Scientist: The target is a DUF2653 domain-containing protein from Bacillales: MEKITFAEEHLINAICIHVASKKQIQPQDVEVELMWDEEYGFSAEVYSLGRKQVFIEVNLIEAIRYYLETQMQLNPYTAGIELVLDEEEGIMAHVTYRS

The starting binder is a nanobody: EVQLVESGGGLVQPGGSLRLSCAASGRTFRINDMAWYRQAPGKGRELVAGITWNGNIYYADSVKGRFTISRDNAKNTLYLQMNSLRPEDTAVYYCVAATIIDVDGDILPEGDYNYWGQGTLVTVSS

The predicted pose of the binder on its target:
Amino acid sequence: MEKITFAEEHLINAICIHVASKKQIQPQDVEVELMWDEEYGFSAEVYSLGRKQVFIEVNLIEAIRYYLETQMQLNPYTAGIELVLDEEEGIMAHVTYRS
Amino acid sequence: EVQLVESGGGLVQPGGSLRLSCAASGRTFRINDMAWYRQAPGKGRELVAGITWNGNIYYADSVKGRFTISRDNAKNTLYLQMNSLRPEDTAVYYCVAATIIDVDGDILPEGDYNYWGQGTLVTVSS
Repeated sequence: MEKITFAEEHLINAICIHVASKKQIQPQDVEVELMWDEEYGFSAEVYSLGRKQVFIEVNLIEAIRYYLETQMQLNPYTAGIELVLDEEEGIMAHVTYRS
Repeated sequence: EVQLVESGGGLVQPGGSLRLSCAASGRTFRINDMAWYRQAPGKGRELVAGITWNGNIYYADSVKGRFTISRDNAKNTLYLQMNSLRPEDTAVYYCVAATIIDVDGDILPEGDYNYWGQGTLVTVSS
């Protein structure tokens, strides 16, 4: 079993890359703020092209899958992906491959 | 996940009417924006009408005044009432939904809809 951990900055970078690819802009032109809410769970505010959007957990997982496939050359659909709120490290993701 | 199933397509004469329905099932509390897209033979997909999370409604110019989009949130069902149908309206019609919202309530681009139905065929022919 292999485990990949995305720290908050790597999660933000994954979201920036995914959004930039879809909108045909550069990742540095995308701003992301990760959020957690007890009632609504994990989300992100995403600023790009003069617009503010809200992404929910399913959209964050889509960005992680895009990162796994395009930046790490891994199969994104065989992974278990879990977002977590860590007391010390903030919002993180754990990616688990069965071996 | 969310599953979308369209119904109500069929063959109709020019000037006729059809009402399309789209039933959403699964984790429907995640759905914010919904829309209808269509694809005519040999053409790309195009937006027909959409409803945003805050109730804004958008229509393609080619259907304004003839089509009415509506949504029953209690039943998680999207409708398209199509009146005064023309041969140019012949297409496969797709129900689409998104979890992403635009904070200002602007219509989402095609790529932001992450759930797509299988489509229902509408044929307008003499």

Where do they meet?

Colleague: Numbering each chain sequentially, the binder's CDR3 pairs backbone to backbone with a target strand at Lys52 and Val54. Its side chains reach target Gln53, Phe55 and Ile56, plus the helical residues Lys22, Val58 and Asn59. All structures and binding outcomes here are predictions, not measurements.

Scientist: Would swapping the start for the CDR3 design Asp102Tyr improve our hit?

Colleague: No, it is a large predicted setback. Binder Asp102 only grazes target Arg51, Lys52 and Gln53, yet with tyrosine no reliable pose emerges. A small acid may suit those basic neighbours better than a bulky ring.

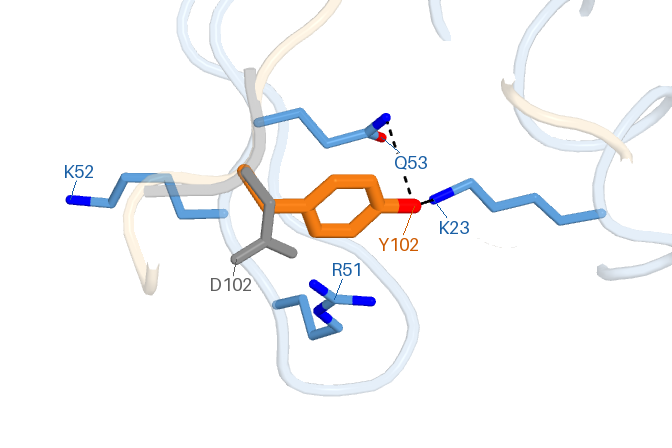
Asp102Tyr, with the old side chain gray, the new one orange, and target Lys23, Arg51, Lys52 and Gln53 blue. These views use one predicted model apiece and draw its polar contacts as dashes; some don't hold up in repeat predictions, and the text doesn't count them.

Scientist: How does Val103Ile, next door, alter recognition?

Colleague: Predicted recognition worsens sharply. Binder Val103 makes a backbone hydrogen bond with target Lys52 and rests against it and Gln53, while the isoleucine design cannot be placed confidently. Perhaps the extra carbon disturbs the strand pairing.

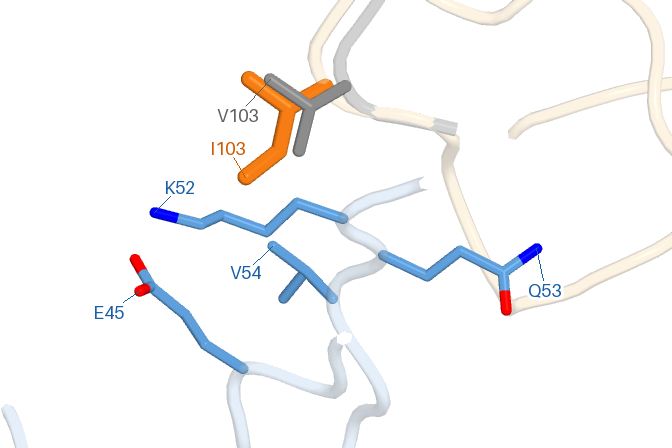
Val103Ile with target Glu45, Lys52, Gln53 and Val54.

Scientist: True or false: Asp104Leu with Asp112Gly, both in CDR3, loosens binding.

Colleague: True, predicted binding is far weaker, and the pose is uncertain. Binder Asp104 has no steady partner, whereas Asp112 forms a salt bridge with target Lys22 and a hydrogen bond with Gln53. Losing those is a plausible cause, but the edits are not separated.

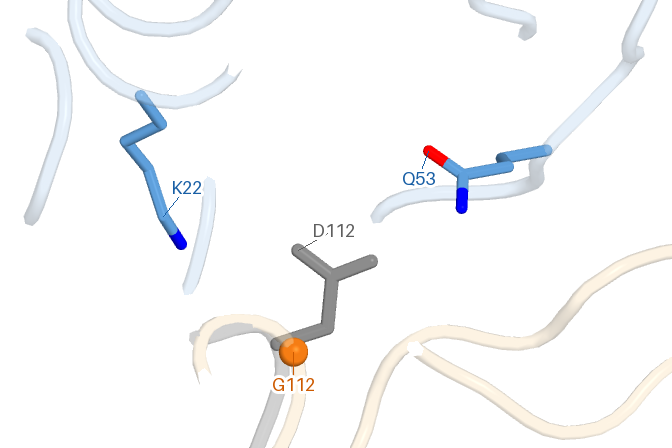
Asp112Gly, overlaid on the earlier pose, with target Lys22 and Gln53.

Scientist: Does Ile101Phe in CDR3 give better affinity?

Colleague: Yes, far better predicted affinity, and it becomes the incumbent, the design that further edits build on. Both residues lie against target Val54 and hydrogen-bond to its backbone. Elsewhere, binder Phe29 gains contact with target Val58, while binder Arg30 loosens from target Ile56 and binder Gly111 loses its backbone bond to target Lys22. The ring may cover Val54 more fully, though the contacts alone do not explain so large a gain.

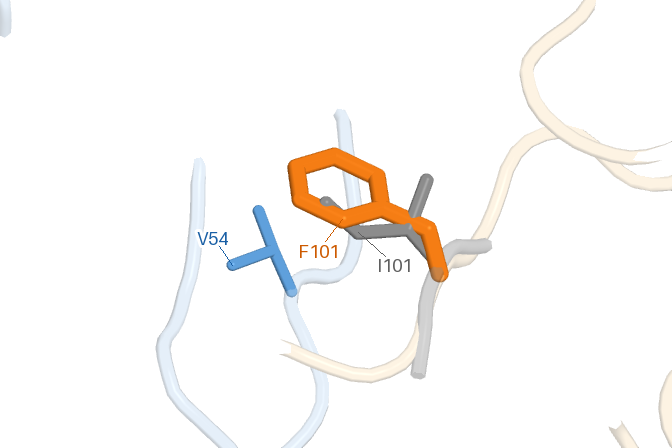
Ile101Phe with target Val54.

Scientist: Would Thr99Tyr, early in CDR3, improve on the incumbent?

Colleague: No, it is a major predicted setback. Binder Thr99 nestles against target Ile56 and Val58 and hydrogen-bonds to Asn59. Tyrosine yields no dependable pose, probably because its ring needs more room and holds the hydroxyl too far out.

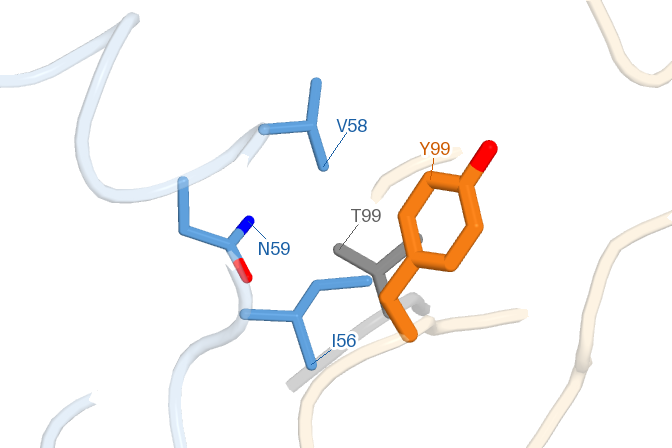
Thr99Tyr with target Ile56, Val58 and Asn59.

Scientist: How do Val103Leu and Asp112Glu together alter recognition?

Colleague: Modelled recognition worsens. Binder Leu103 keeps the backbone bond and packing with target Lys52 but trades Gln53 for Val54. Binder Glu112 retains the hydrogen bond to target Gln53 and adds salt bridges to Lys23 and Arg51, and binder Pro109 also meets that arginine. These added contacts leave the decline unexplained.

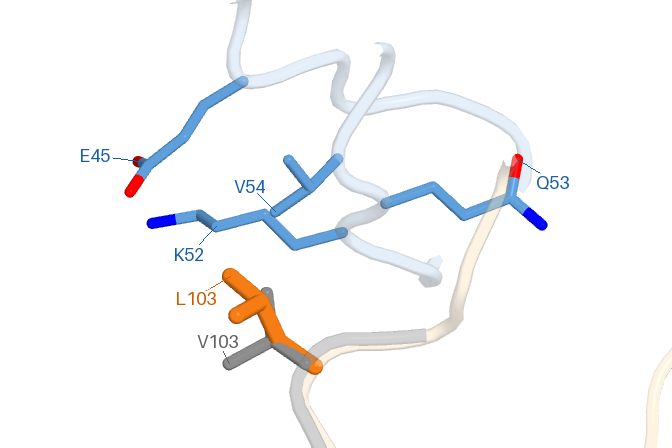
Val103Leu with target Glu45, Lys52, Gln53 and Val54.

Scientist: True or false: the CDR3 design Ile100Tyr binds less tightly than the incumbent.

Colleague: True, it is expected to bind far less tightly. Binder Ile100 fits against target Gln53, Phe55 and Asn59, where strand meets helix. Tyrosine leaves the pose unresolved, suggesting that this spot suits a compact aliphatic group.

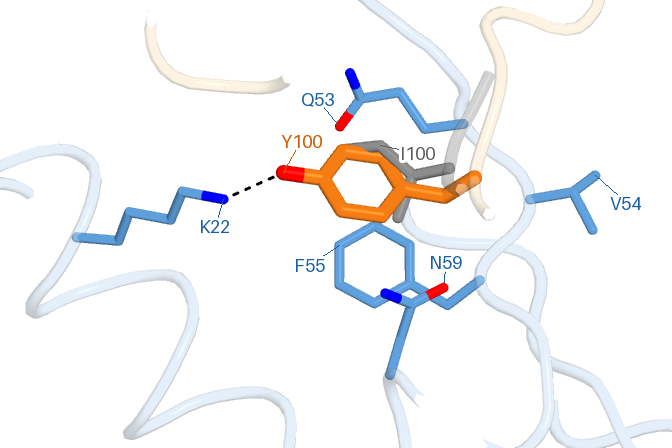
Ile100Tyr with target Lys22, Gln53, Phe55 and Asn59.

Scientist: Does Phe101Val with Asp112Thr give better affinity?

Colleague: No, computed affinity is much poorer, with no trustworthy pose. The binder gives up both the ring on target Val54 and the carboxylate bonded to target Gln53. Either loss could be responsible.

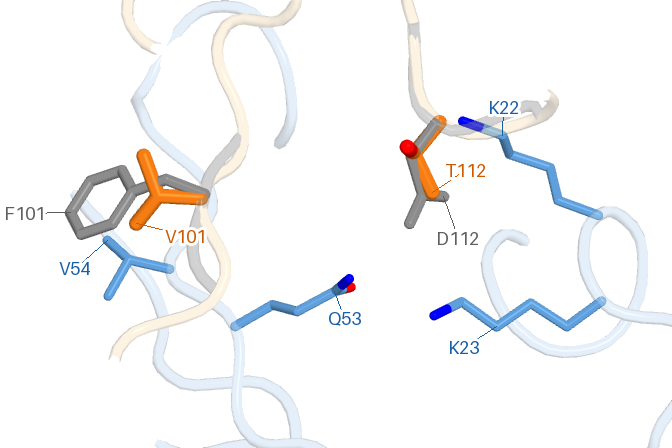
Phe101Val and Asp112Thr, overlaid on the earlier pose, with target Lys22, Lys23, Gln53 and Val54.

Scientist: Would Phe29Leu in CDR1, combined with Ile100Arg, be an improvement?

Colleague: No, the prediction is a severe setback, and placement is uncertain. In the incumbent, binder Phe29 touches target Val58, and binder Ile100 lies against target Phe55. A long, charged arginine seems a poor substitute in that packing, although the smaller residue at 29 may contribute.

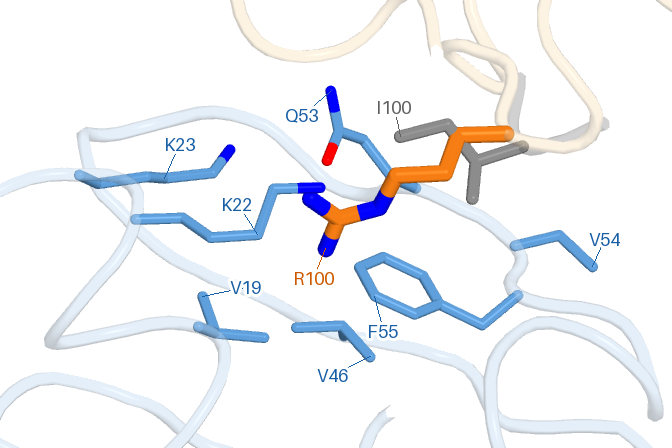
Ile100Arg, overlaid on the earlier pose, with target residues including Lys22, Lys23, Gln53 and Phe55.

Scientist: How do Asp102Ser and Leu108Ile, both in CDR3, alter recognition?

Colleague: Predicted recognition becomes far worse, without a convincing pose. In this incumbent, binder Asp102 forms a salt bridge with target Arg51, while binder Leu108 merely brushes target Arg51 and Gln53. Neutral serine cannot keep the bridge, making it the likelier, though unproven, cause.

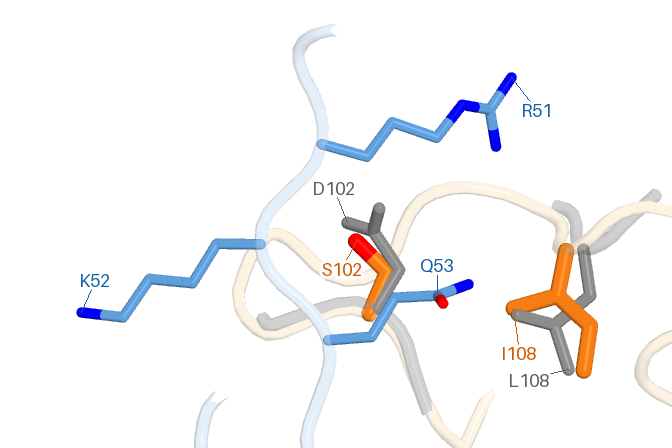
Asp102Ser and Leu108Ile with target Arg51, Lys52 and Gln53.

Scientist: True or false: Ile100Phe with Phe101Leu weakens binding.

Colleague: True, modelled binding is much weaker, and no clear pose remains. The binder's ring effectively moves from the position facing target Val54 to the one facing Gln53, Phe55 and Asn59. Both positions stay hydrophobic, so shape appears to matter.

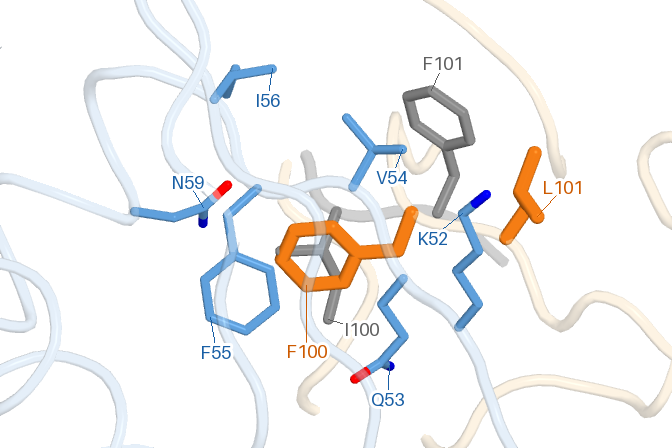
Ile100Phe and Phe101Leu with target Gln53, Val54, Phe55 and Asn59.

Scientist: Does Thr99Glu with Ile100Gln raise affinity?

Colleague: No, predicted affinity is far poorer, and the binder has no reliable placement. The original pair packs against target Phe55, Ile56 and Val58, with the threonine bonded to Asn59. Longer, more polar side chains are probably costly to bury there.

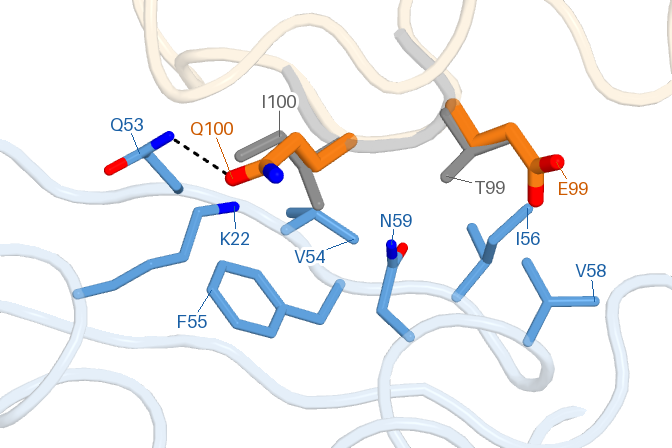
Thr99Glu and Ile100Gln with target Gln53, Phe55, Ile56, Val58 and Asn59.

Scientist: Would swapping the incumbent for Phe29Ser improve our hit?

Colleague: No, it is a predicted setback. Binder Phe29 leans on target Val58, whereas serine finds no lasting partner. Binder Arg30 returns to target Ile56, apparently without making up for the missing ring.

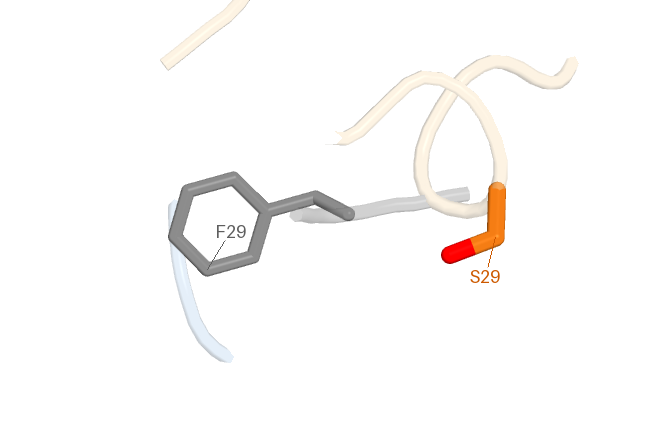
Phe29Ser, with the old binder overlaid on the new pose and no target residue near enough to draw.

Scientist: How do Arg30Ile in CDR1 and Asp106Arg in CDR3 alter recognition?

Colleague: Predicted recognition improves, and both enter the incumbent. Binder Arg30 only skims target Tyr40 and Ile56, while isoleucine settles on Ile56, a natural hydrophobic match. Binder Asp106 hardly reaches target Arg51, but arginine lies against it despite their like charges, as arginines sometimes do. Binder Phe29 loses its packing with target Val58. Neither edit can take the credit alone.

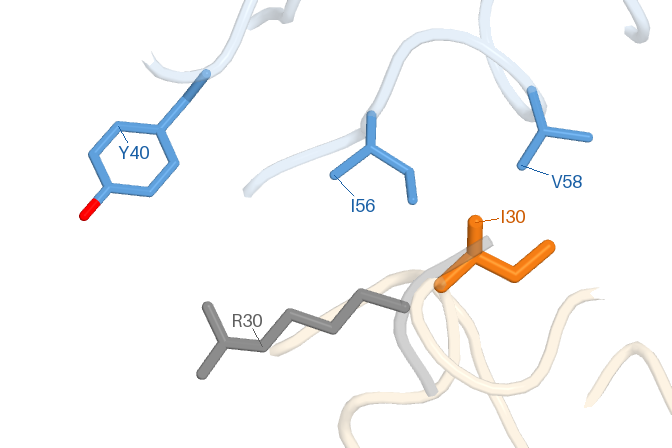
Arg30Ile with target Tyr40, Ile56 and Val58.

Scientist: True or false: Phe101Tyr with Gly111Glu, both in CDR3, loosens binding.

Colleague: False, predicted binding is tighter, and this becomes the incumbent. Binder Tyr101 keeps phenylalanine's packing and backbone bond with target Val54. Binder Gly111 only grazes target Lys22, whereas glutamate forms a salt bridge with target Lys23. That pairing may explain the gain, though the tyrosine could help too.

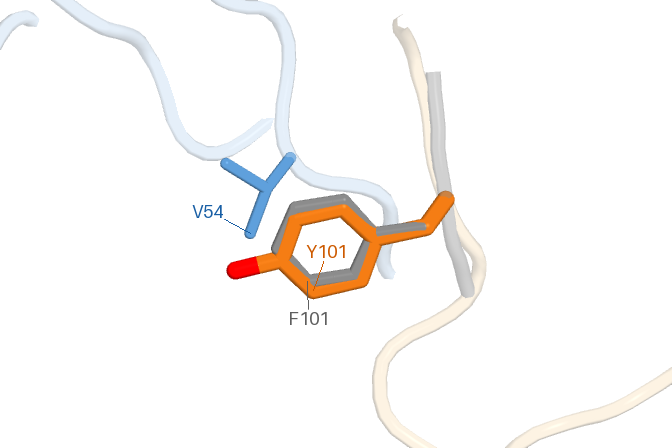
Phe101Tyr with target Val54.

Scientist: Does Glu111Gly, with Asn114Lys near the end of CDR3, give better affinity?

Colleague: No, expected affinity is poorer. Binder Lys114 replaces asparagine's hydrogen bond to target Glu62 with packing and a salt bridge. However, glycine gives up the bridge to target Lys23, and binder Ile30 loses target Ile56. The losses seem to outweigh the gain.

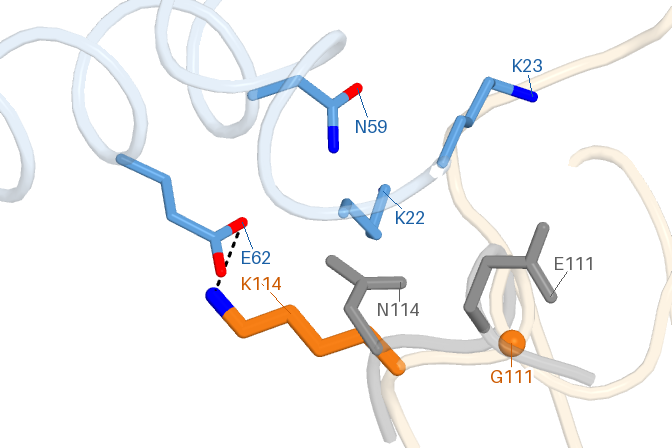
Glu111Gly and Asn114Lys with target Lys22, Lys23, Asn59 and Glu62.

Scientist: Would Asn56Ser in CDR2, together with Asn114Asp, improve our hit?

Colleague: No, the predicted change is lateral, so the incumbent stays. Binder position 56 makes no steady contact either way. Binder Asp114 exchanges the hydrogen bond to target Glu62 for a salt bridge with target Lys22, possibly an even trade.

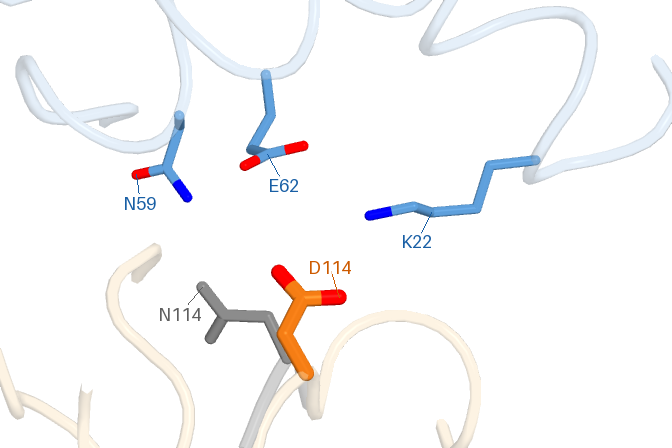
Asn114Asp with target Lys22, Asn59 and Glu62.

Scientist: Which design is best overall?

Colleague: The one carrying Arg30Ile, Ile101Tyr, Asp106Arg and Gly111Glu. It is predicted to bind far better than the start, with a confidently modelled interface: EVQLVESGGGLVQPGGSLRLSCAASGRTFIINDMAWYRQAPGKGRELVAGITWNGNIYYADSVKGRFTISRDNAKNTLYLQMNSLRPEDTAVYYCVAATIYDVDGRILPEEDYNYWGQGTLVTVSS

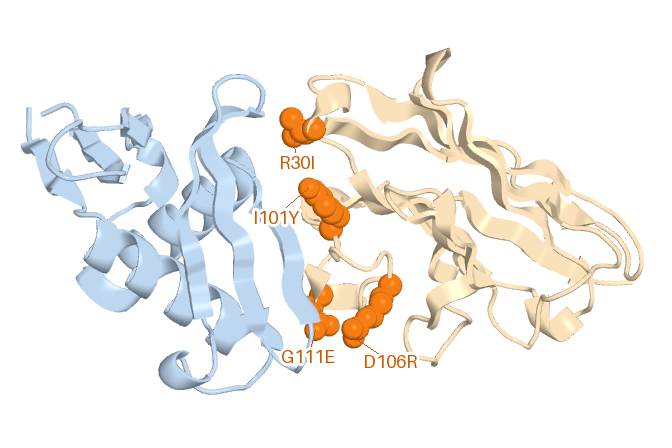
The final complex, with the target pale blue, the binder pale orange and side chains that differ from the start as orange spheres.

Scientist: So what does this target want from a binder?

Colleague: The predictions favor a CDR3 that pairs with the target strand through binder positions 101 and 103, with an aromatic ring at 101 over target Val54. Around that ring they favor the binder's compact, branched Thr99, Ile100 and Val103.

They also favor acids facing the target's basic residues: binder Asp102 with target Arg51, and binder Glu111 and Asp112 with target Lys23. Hydrophobic contact from CDR1 to target Ile56 or Val58 appears useful, although binder Ile30 and Arg106 are supported only as a pair. Binder position 114 seems to accept asparagine or aspartate.

They disfavor larger side chains at binder positions 99, 100 and 103, and designs that remove the ring at 101 or the acids at 102 and 112. An extra salt bridge does not by itself guarantee better predicted binding.